# A two-helix minibinder against a Methylobacterium type III secretion protein

The starting design is a 63-residue minibinder whose two helices lie across a type III secretion protein from Methylobacterium. All structures and changes in binding described here come from computation, not experiment.

Target: MPARTSGAGVAYSDGSTIGEALRALLGPEAGLDADGRVRLDFRGDVTLVLECPAGAEVAFLHAAVLRSDAAEHLRSALSWNLFGLPLPGAWLAFDAPERTILLCRTVPRRCDGGQLDTILAEHLGAVATLRERFAAASGEPEAAQPFASESYTFRL

Starting binder: MKKKEEYEEEQEQFKKNLKQYKEFFKKITKSLKPNLEKNPSVLRWFKRTLDFVDAAEEILEEE

Co-folded model of the target and the binder:
Amino acid sequence: MPARTSGAGVAYSDGSTIGEALRALLGPEAGLDADGRVRLDFRGDVTLVLECPAGAEVAFLHAAVLRSDAAEHLRSALSWNLFGLPLPGAWLAFDAPERTILLCRTVPRRCDGGQLDTILAEHLGAVATLRERFAAASGEPEAAQPFASESYTFRL
Amino acid sequence: MKKKEEYEEEQEQFKKNLKQYKEFFKKITKSLKPNLEKNPSVLRWFKRTLDFVDAAEEILEEE
Repeated sequence: MPARTSGAGVAYSDGSTIGEALRALLGPEAGLDADGRVRLDFRGDVTLVLECPAGAEVAFLHAAVLRSDAAEHLRSALSWNLFGLPLPGAWLAFDAPERTILLCRTVPRRCDGGQLDTILAEHLGAVATLRERFAAASGEPEAAQPFASESYTFRL
Repeated sequence: MKKKEEYEEEQEQFKKNLKQYKEFFKKITKSLKPNLEKNPSVLRWFKRTLDFVDAAEEILEEE
């Protein structure tokens, strides 16, 4: 049985650990939808999408970094991929229909609320850093990360 | 104005980065097992990774 949002099911097949972590962080209304997805909006300008496919050993986390298909932006994205990114283990991808560069990573399928908290905070910080890199013509170094403890309160 | 040698070095680095990205994609795909191909969110993720590769290869063709 896939994850339920209607409250009828008490057991989840492959998304239950992440679902439990989400509820621990964000309250009892938080959860994965029938396809194993959730959108988390932070401070009105960053949306994280978490996808937990049935039967997978990992979930996928992504966020929009820049809405662009310009060659200069894609060239920069490739030059930073994979080992020049501000988050080890993450990668940049491209949503061609939306013309959007995304920051992606995997998330362990077994994950408690504290681990998920850290993963989300790291992703938010990396998005902020990459957005500043794209905005800066000189490429000035990013010195600070966003505050992690406030980045996904239910005030989304 | 770039010198020819600098341009060739940048093109080599770009090709190396693209090759590393393709290898990374193959590793993740291998770990996801074939029955995940039916899952819409996995298919969307695959497409986004492939679309990055296609965009990067198009940039190489223009130069």

Binder helix 1 sets F14, N17, L18 and Y21 along the target's R75–L82 stretch. Helix 2 crosses the target's strands, with W45 against target F60 and W91, R48 in a salt bridge with target D95, and F52 reaching target L78 and F94. In the loop between them, binder N39 rests on target P53.

## Helix 2 and the target's strands

Trial 1, F24P/R48E, is predicted to weaken binding greatly, and the binder can no longer be placed reliably. Proline probably disrupts helix 1 where F24 covered target L82 and W91, while glutamate would put a negative charge beside target D95, the salt-bridge partner of R48. Either could be responsible.

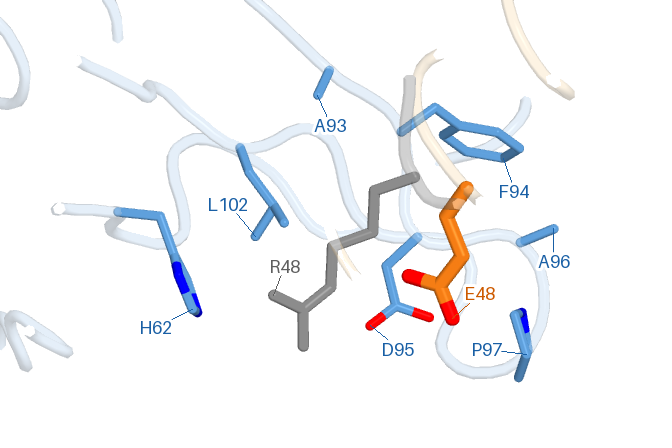
R48E laid onto the earlier pose near target H62, F94 and D95, with the old side chain gray, the new one orange and target residues blue. Only one of the repeated predictions is pictured each time, with dashes for its possible hydrogen bonds; the text goes by what most predictions agree on, which may be fewer bonds.

Trial 2 is S41R/T49I, and the modelled interface improves. S41 lay against target E51; the longer arginine forms a salt bridge with target D35, though it also approaches the like-charged R37. T49 only grazed target W91 and A93, whereas the nonpolar isoleucine settles against W91. These gains plausibly outweigh the loss of binder N17's hydrogen bonds and L18's contact with target L78. Both swaps are kept.

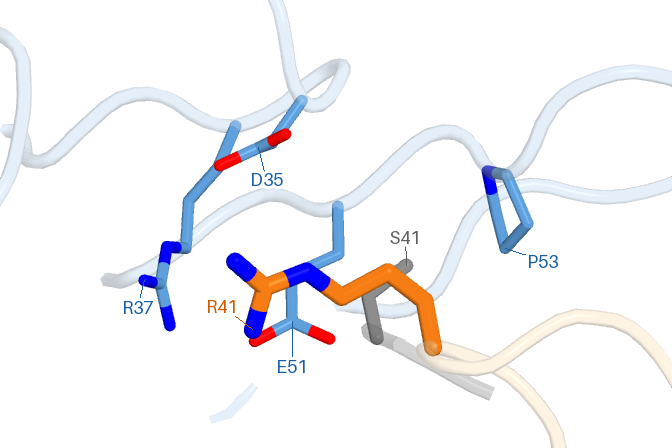
S41R with target D35, R37, E51 and P53.

With N39H/R48S in trial 3, predicted affinity is far lower than for the best design so far. No dependable pose emerges. Serine is too short to replace R48's reach to target D95 and L102, a likely cost, although histidine beside target P53 may contribute.

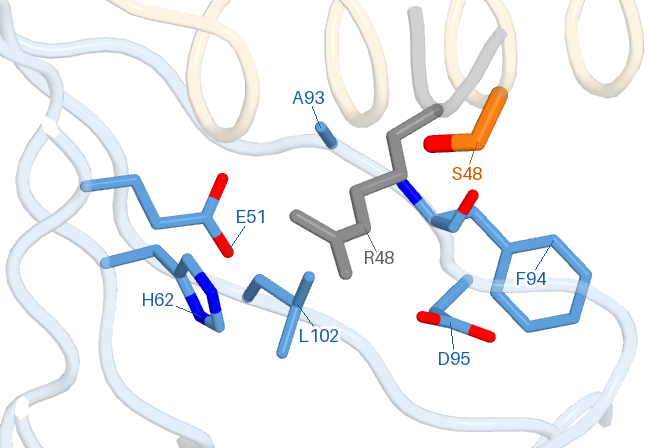
R48S overlaid on the earlier pose near target H62, D95 and L102.

In trial 4, R48S/E63F, predicted binding is again sharply reduced, and the binder's position is uncertain. Its terminal E63 had no steady contact in the best design so far, so suspicion falls mainly on losing R48's charge and length.

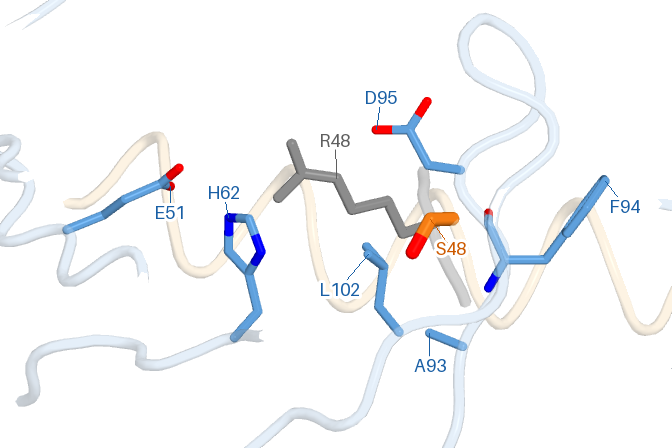
R48S superimposed on the earlier pose beside target F94, D95 and L102.

## The L78 patch and the centre of the interface

Trial 5, F14L/Y21M, is predicted to be beneficial. Leucine keeps F14's contacts with target R75 and L78 and adds S79. Methionine stays against target N81 and L82 but gives up the tyrosine's hydrogen bond to the target L92 backbone. Binder N17 regains its bonds to the backbone of target L78 and S79, so slimmer side chains may let helix 1 seat better. The pair carries forward.

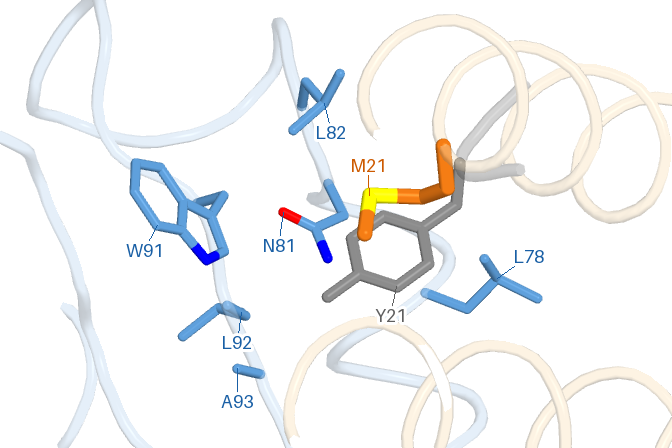
Y21M among target N81, L82, W91 and L92.

Trial 6 brings L14F/N39H, and the modelled interface deteriorates badly, leaving no trustworthy pose. L14 touched target R75, L78 and S79, while N39 only brushed target P53 and A54. Earlier designs accommodated F14, so the old contacts do not readily explain so large a loss.

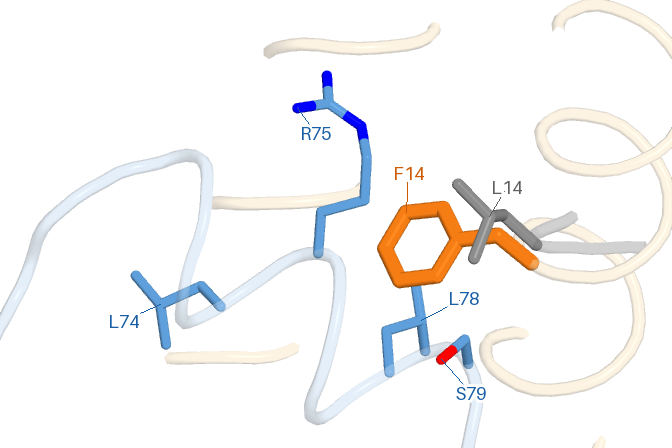
L14F laid onto the earlier pose by target R75, L78 and S79.

R48S/D51E, in trial 7, is predicted to be strongly deleterious. Here the binder can still be placed. S48 keeps the backbone hydrogen bond to target F94 but loses the D95 salt bridge and the contacts along arginine's long side chain. The binder's new E51 leaves target F94 and sits close to D95. Removing a positive charge while bringing a negative one nearer probably suits this acidic spot poorly.

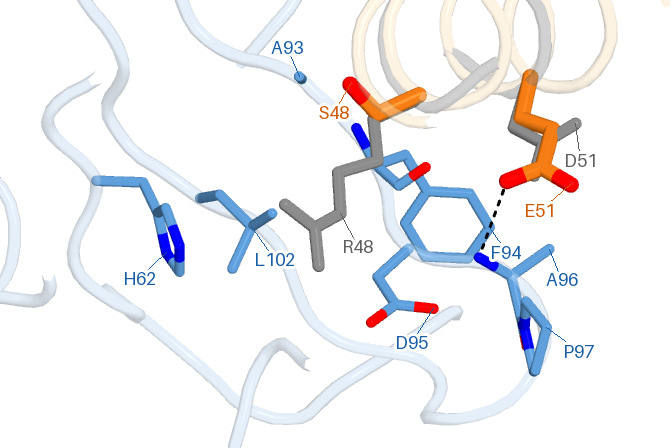
R48S/D51E with target F94, D95, A96 and L102.

For trial 8, W45I/D51E, predicted affinity is much lower, with no reliable placement. W45 spread across target F60, L61, H62, W91 and C104 and hydrogen-bonded to target E51. Isoleucine has neither that broad ring nor a side-chain donor, though the binder's lengthened acid at 51 may share the blame.

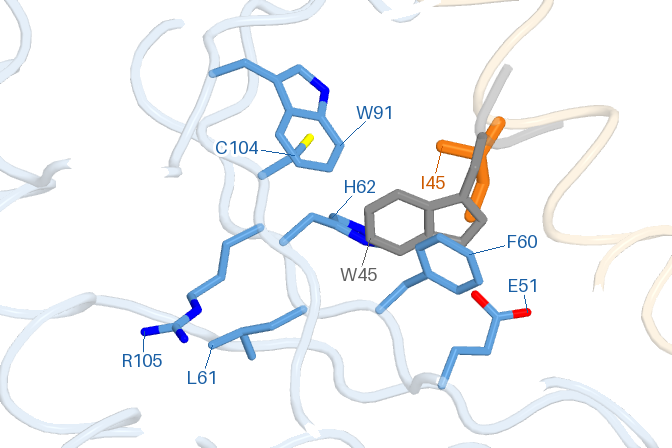
W45I overlaid on the earlier pose among target E51, F60, H62 and W91.

Trial 9, L14F/N17D, is predicted to weaken binding severely, and the pose is unresolved. N17 hydrogen-bonded to the backbone of target L78, S79 and N81. Aspartate cannot donate to backbone carbonyls as an amide can, a plausible cost, but the bulkier F14 next to target L78 arrives with it.

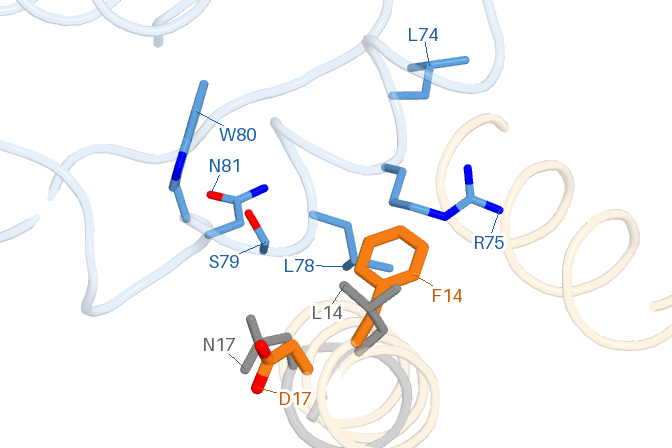
L14F/N17D on the earlier pose beside target L78, S79 and N81.

## The connecting loop and the rim

With M21L/N35L in trial 10, predicted binding is improved. Leucine at 21 keeps methionine's contacts with target N81 and L82. Binder N35 had no steady partner, but L35 touches target A56, and binder N39 gains a hydrogen bond to the target A54 backbone. A closer fit to this target loop may be the benefit, even as binder I49 leaves target W91. This becomes the best design so far.

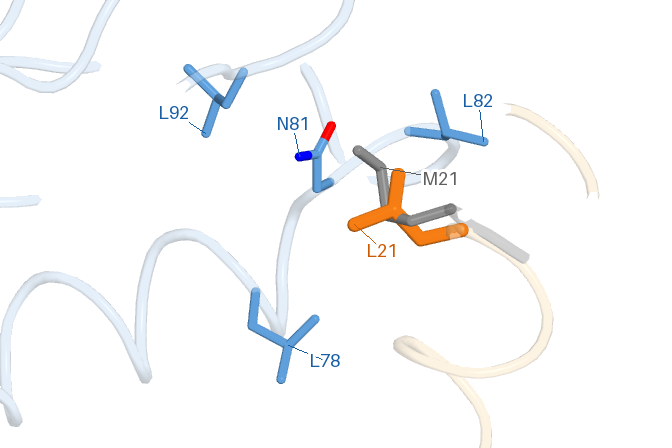
M21L with target L78, N81, L82 and L92.

In trial 11, N39H/D51E, the modelled interface deteriorates sharply and the binding mode is unclear. N39 touched target P53 and bonded to A54; binder D51 touched target F94 and bonded to the A96 backbone. Both replacements are larger and may disturb those short-range fits.

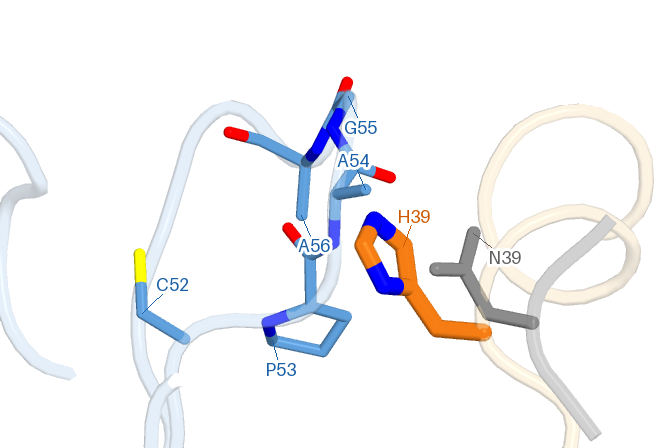
N39H superimposed on the earlier pose near target P53, A54 and G55.

Trial 12, K27M/E63F, is predicted to be highly deleterious and yields no credible pose. Neither original residue contacted the target steadily, so the contacts offer no explanation. Both swaps trade a charged side chain for a nonpolar one, which might affect the binder itself.

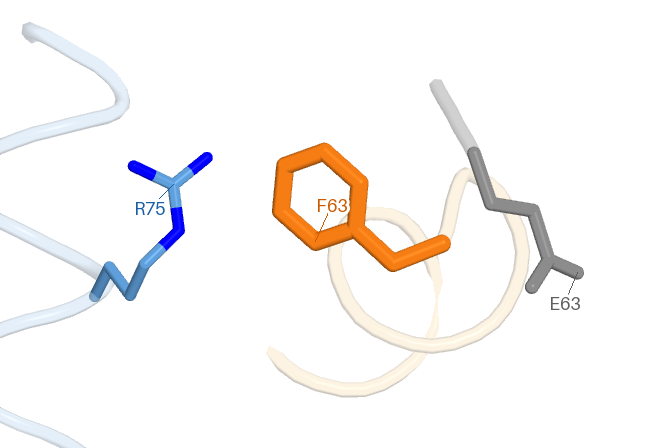
E63F with target R75.

Trial 13 tests N39H/A56L, and predicted affinity is far lower, with the binder's placement in doubt. Histidine may disturb N39's bond to target A54. The binder's small A56 already touched target L78, so leucine may crowd that spot.

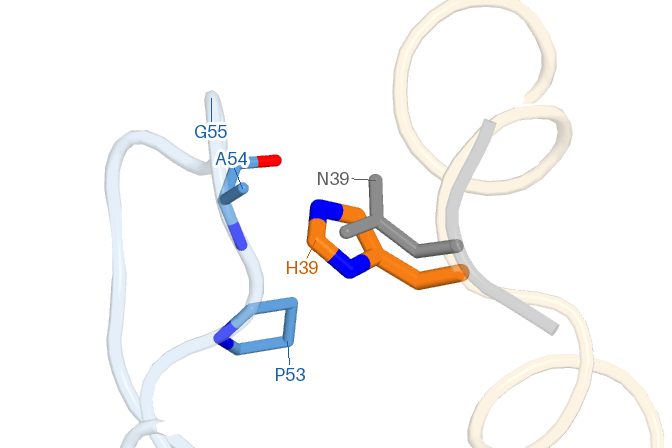
N39H laid onto the earlier pose by target P53, A54 and G55.

With L14F/A56L in trial 14, predicted binding is greatly reduced and no pose is dependable. Both binder positions touched target L78, from different helices, and enlarging them together may overfill the space around it.

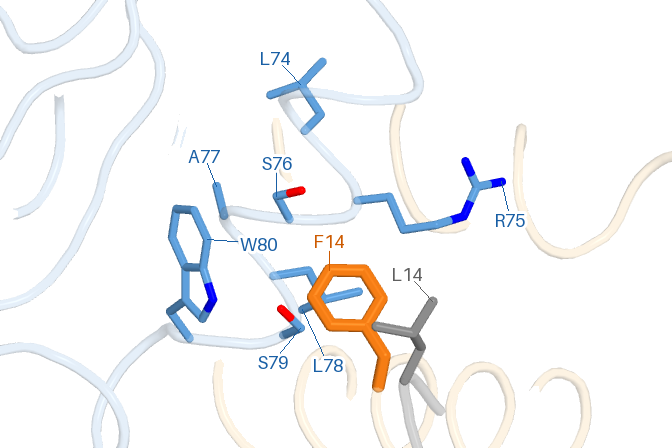
L14F overlaid on the earlier pose along target R75, L78 and S79.

Trial 15, N17D/N39H, is predicted to weaken binding drastically, leaving the complex poorly defined. The replaced asparagines bonded to the target backbone at S79 and A54 respectively, which suggests that neutral amides suit these sites.

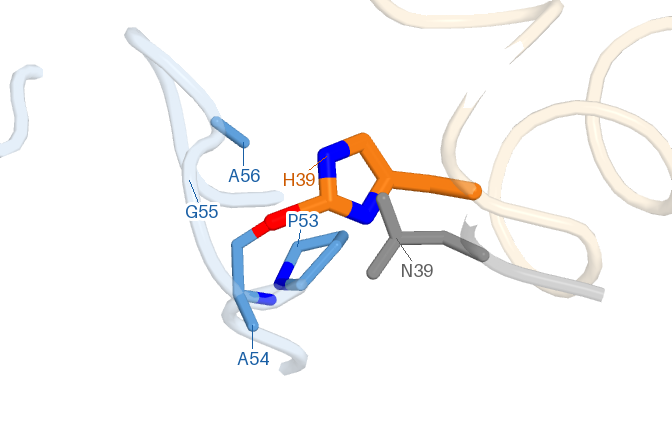
N39H with target P53, A54, G55 and A56.

In trial 16, N17D/E63F, the modelled interface deteriorates heavily, again without a reliable pose. Losing N17's bond to target S79 is a possible cause. E63 had no steady contact, but E63F has accompanied other large losses and cannot be cleared.

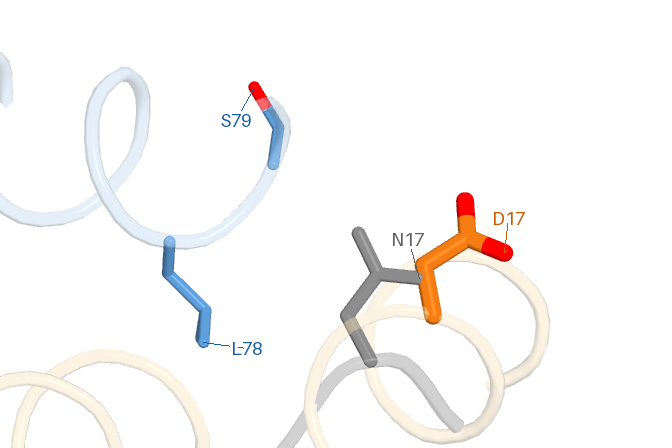
N17D on the earlier pose next to target L78 and S79.

## What this target wants

The best design overall comes from trial 10 and carries F14L/Y21L/N35L/S41R/T49I. Its interface is modelled with confidence, and its predicted binding is far better than the starting design's.

Final binder: MKKKEEYEEEQEQLKKNLKQLKEFFKKITKSLKPLLEKNPRVLRWFKRILDFVDAAEEILEEE

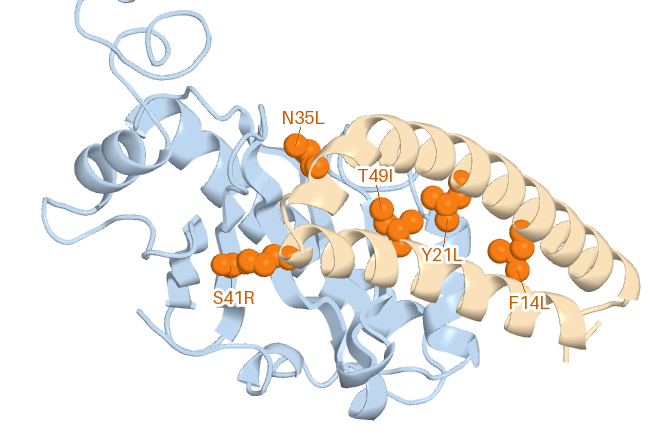
The whole final complex, with the target pale blue, the binder pale orange and side chains that differ from the start as orange spheres.

The predictions favor a helix 2 with tryptophan at 45 over target F60 and W91, arginine at 48 against target D95, and a short aspartate at 51 by target A96. Binder F52, never varied, adds a broad aromatic contact spanning target L78 and F94. Around target L78 and L82, the preferred design has leucines at 14 and 21 and a small alanine at 56. At the rim it uses leucine at 35 against target A56, arginine at 41 paired with target D35, and asparagines at 17 and 39 to bond with the target backbone.

The predictions argue against shortening R48 or reversing its charge, shrinking W45, bringing acid toward target D95, crowding target L78, replacing either asparagine, putting proline in helix 1, or making the binder's rim positions 27 and 63 nonpolar. Every swap was tested with a partner, so these preferences are inferred from pairs and none is established for a single residue.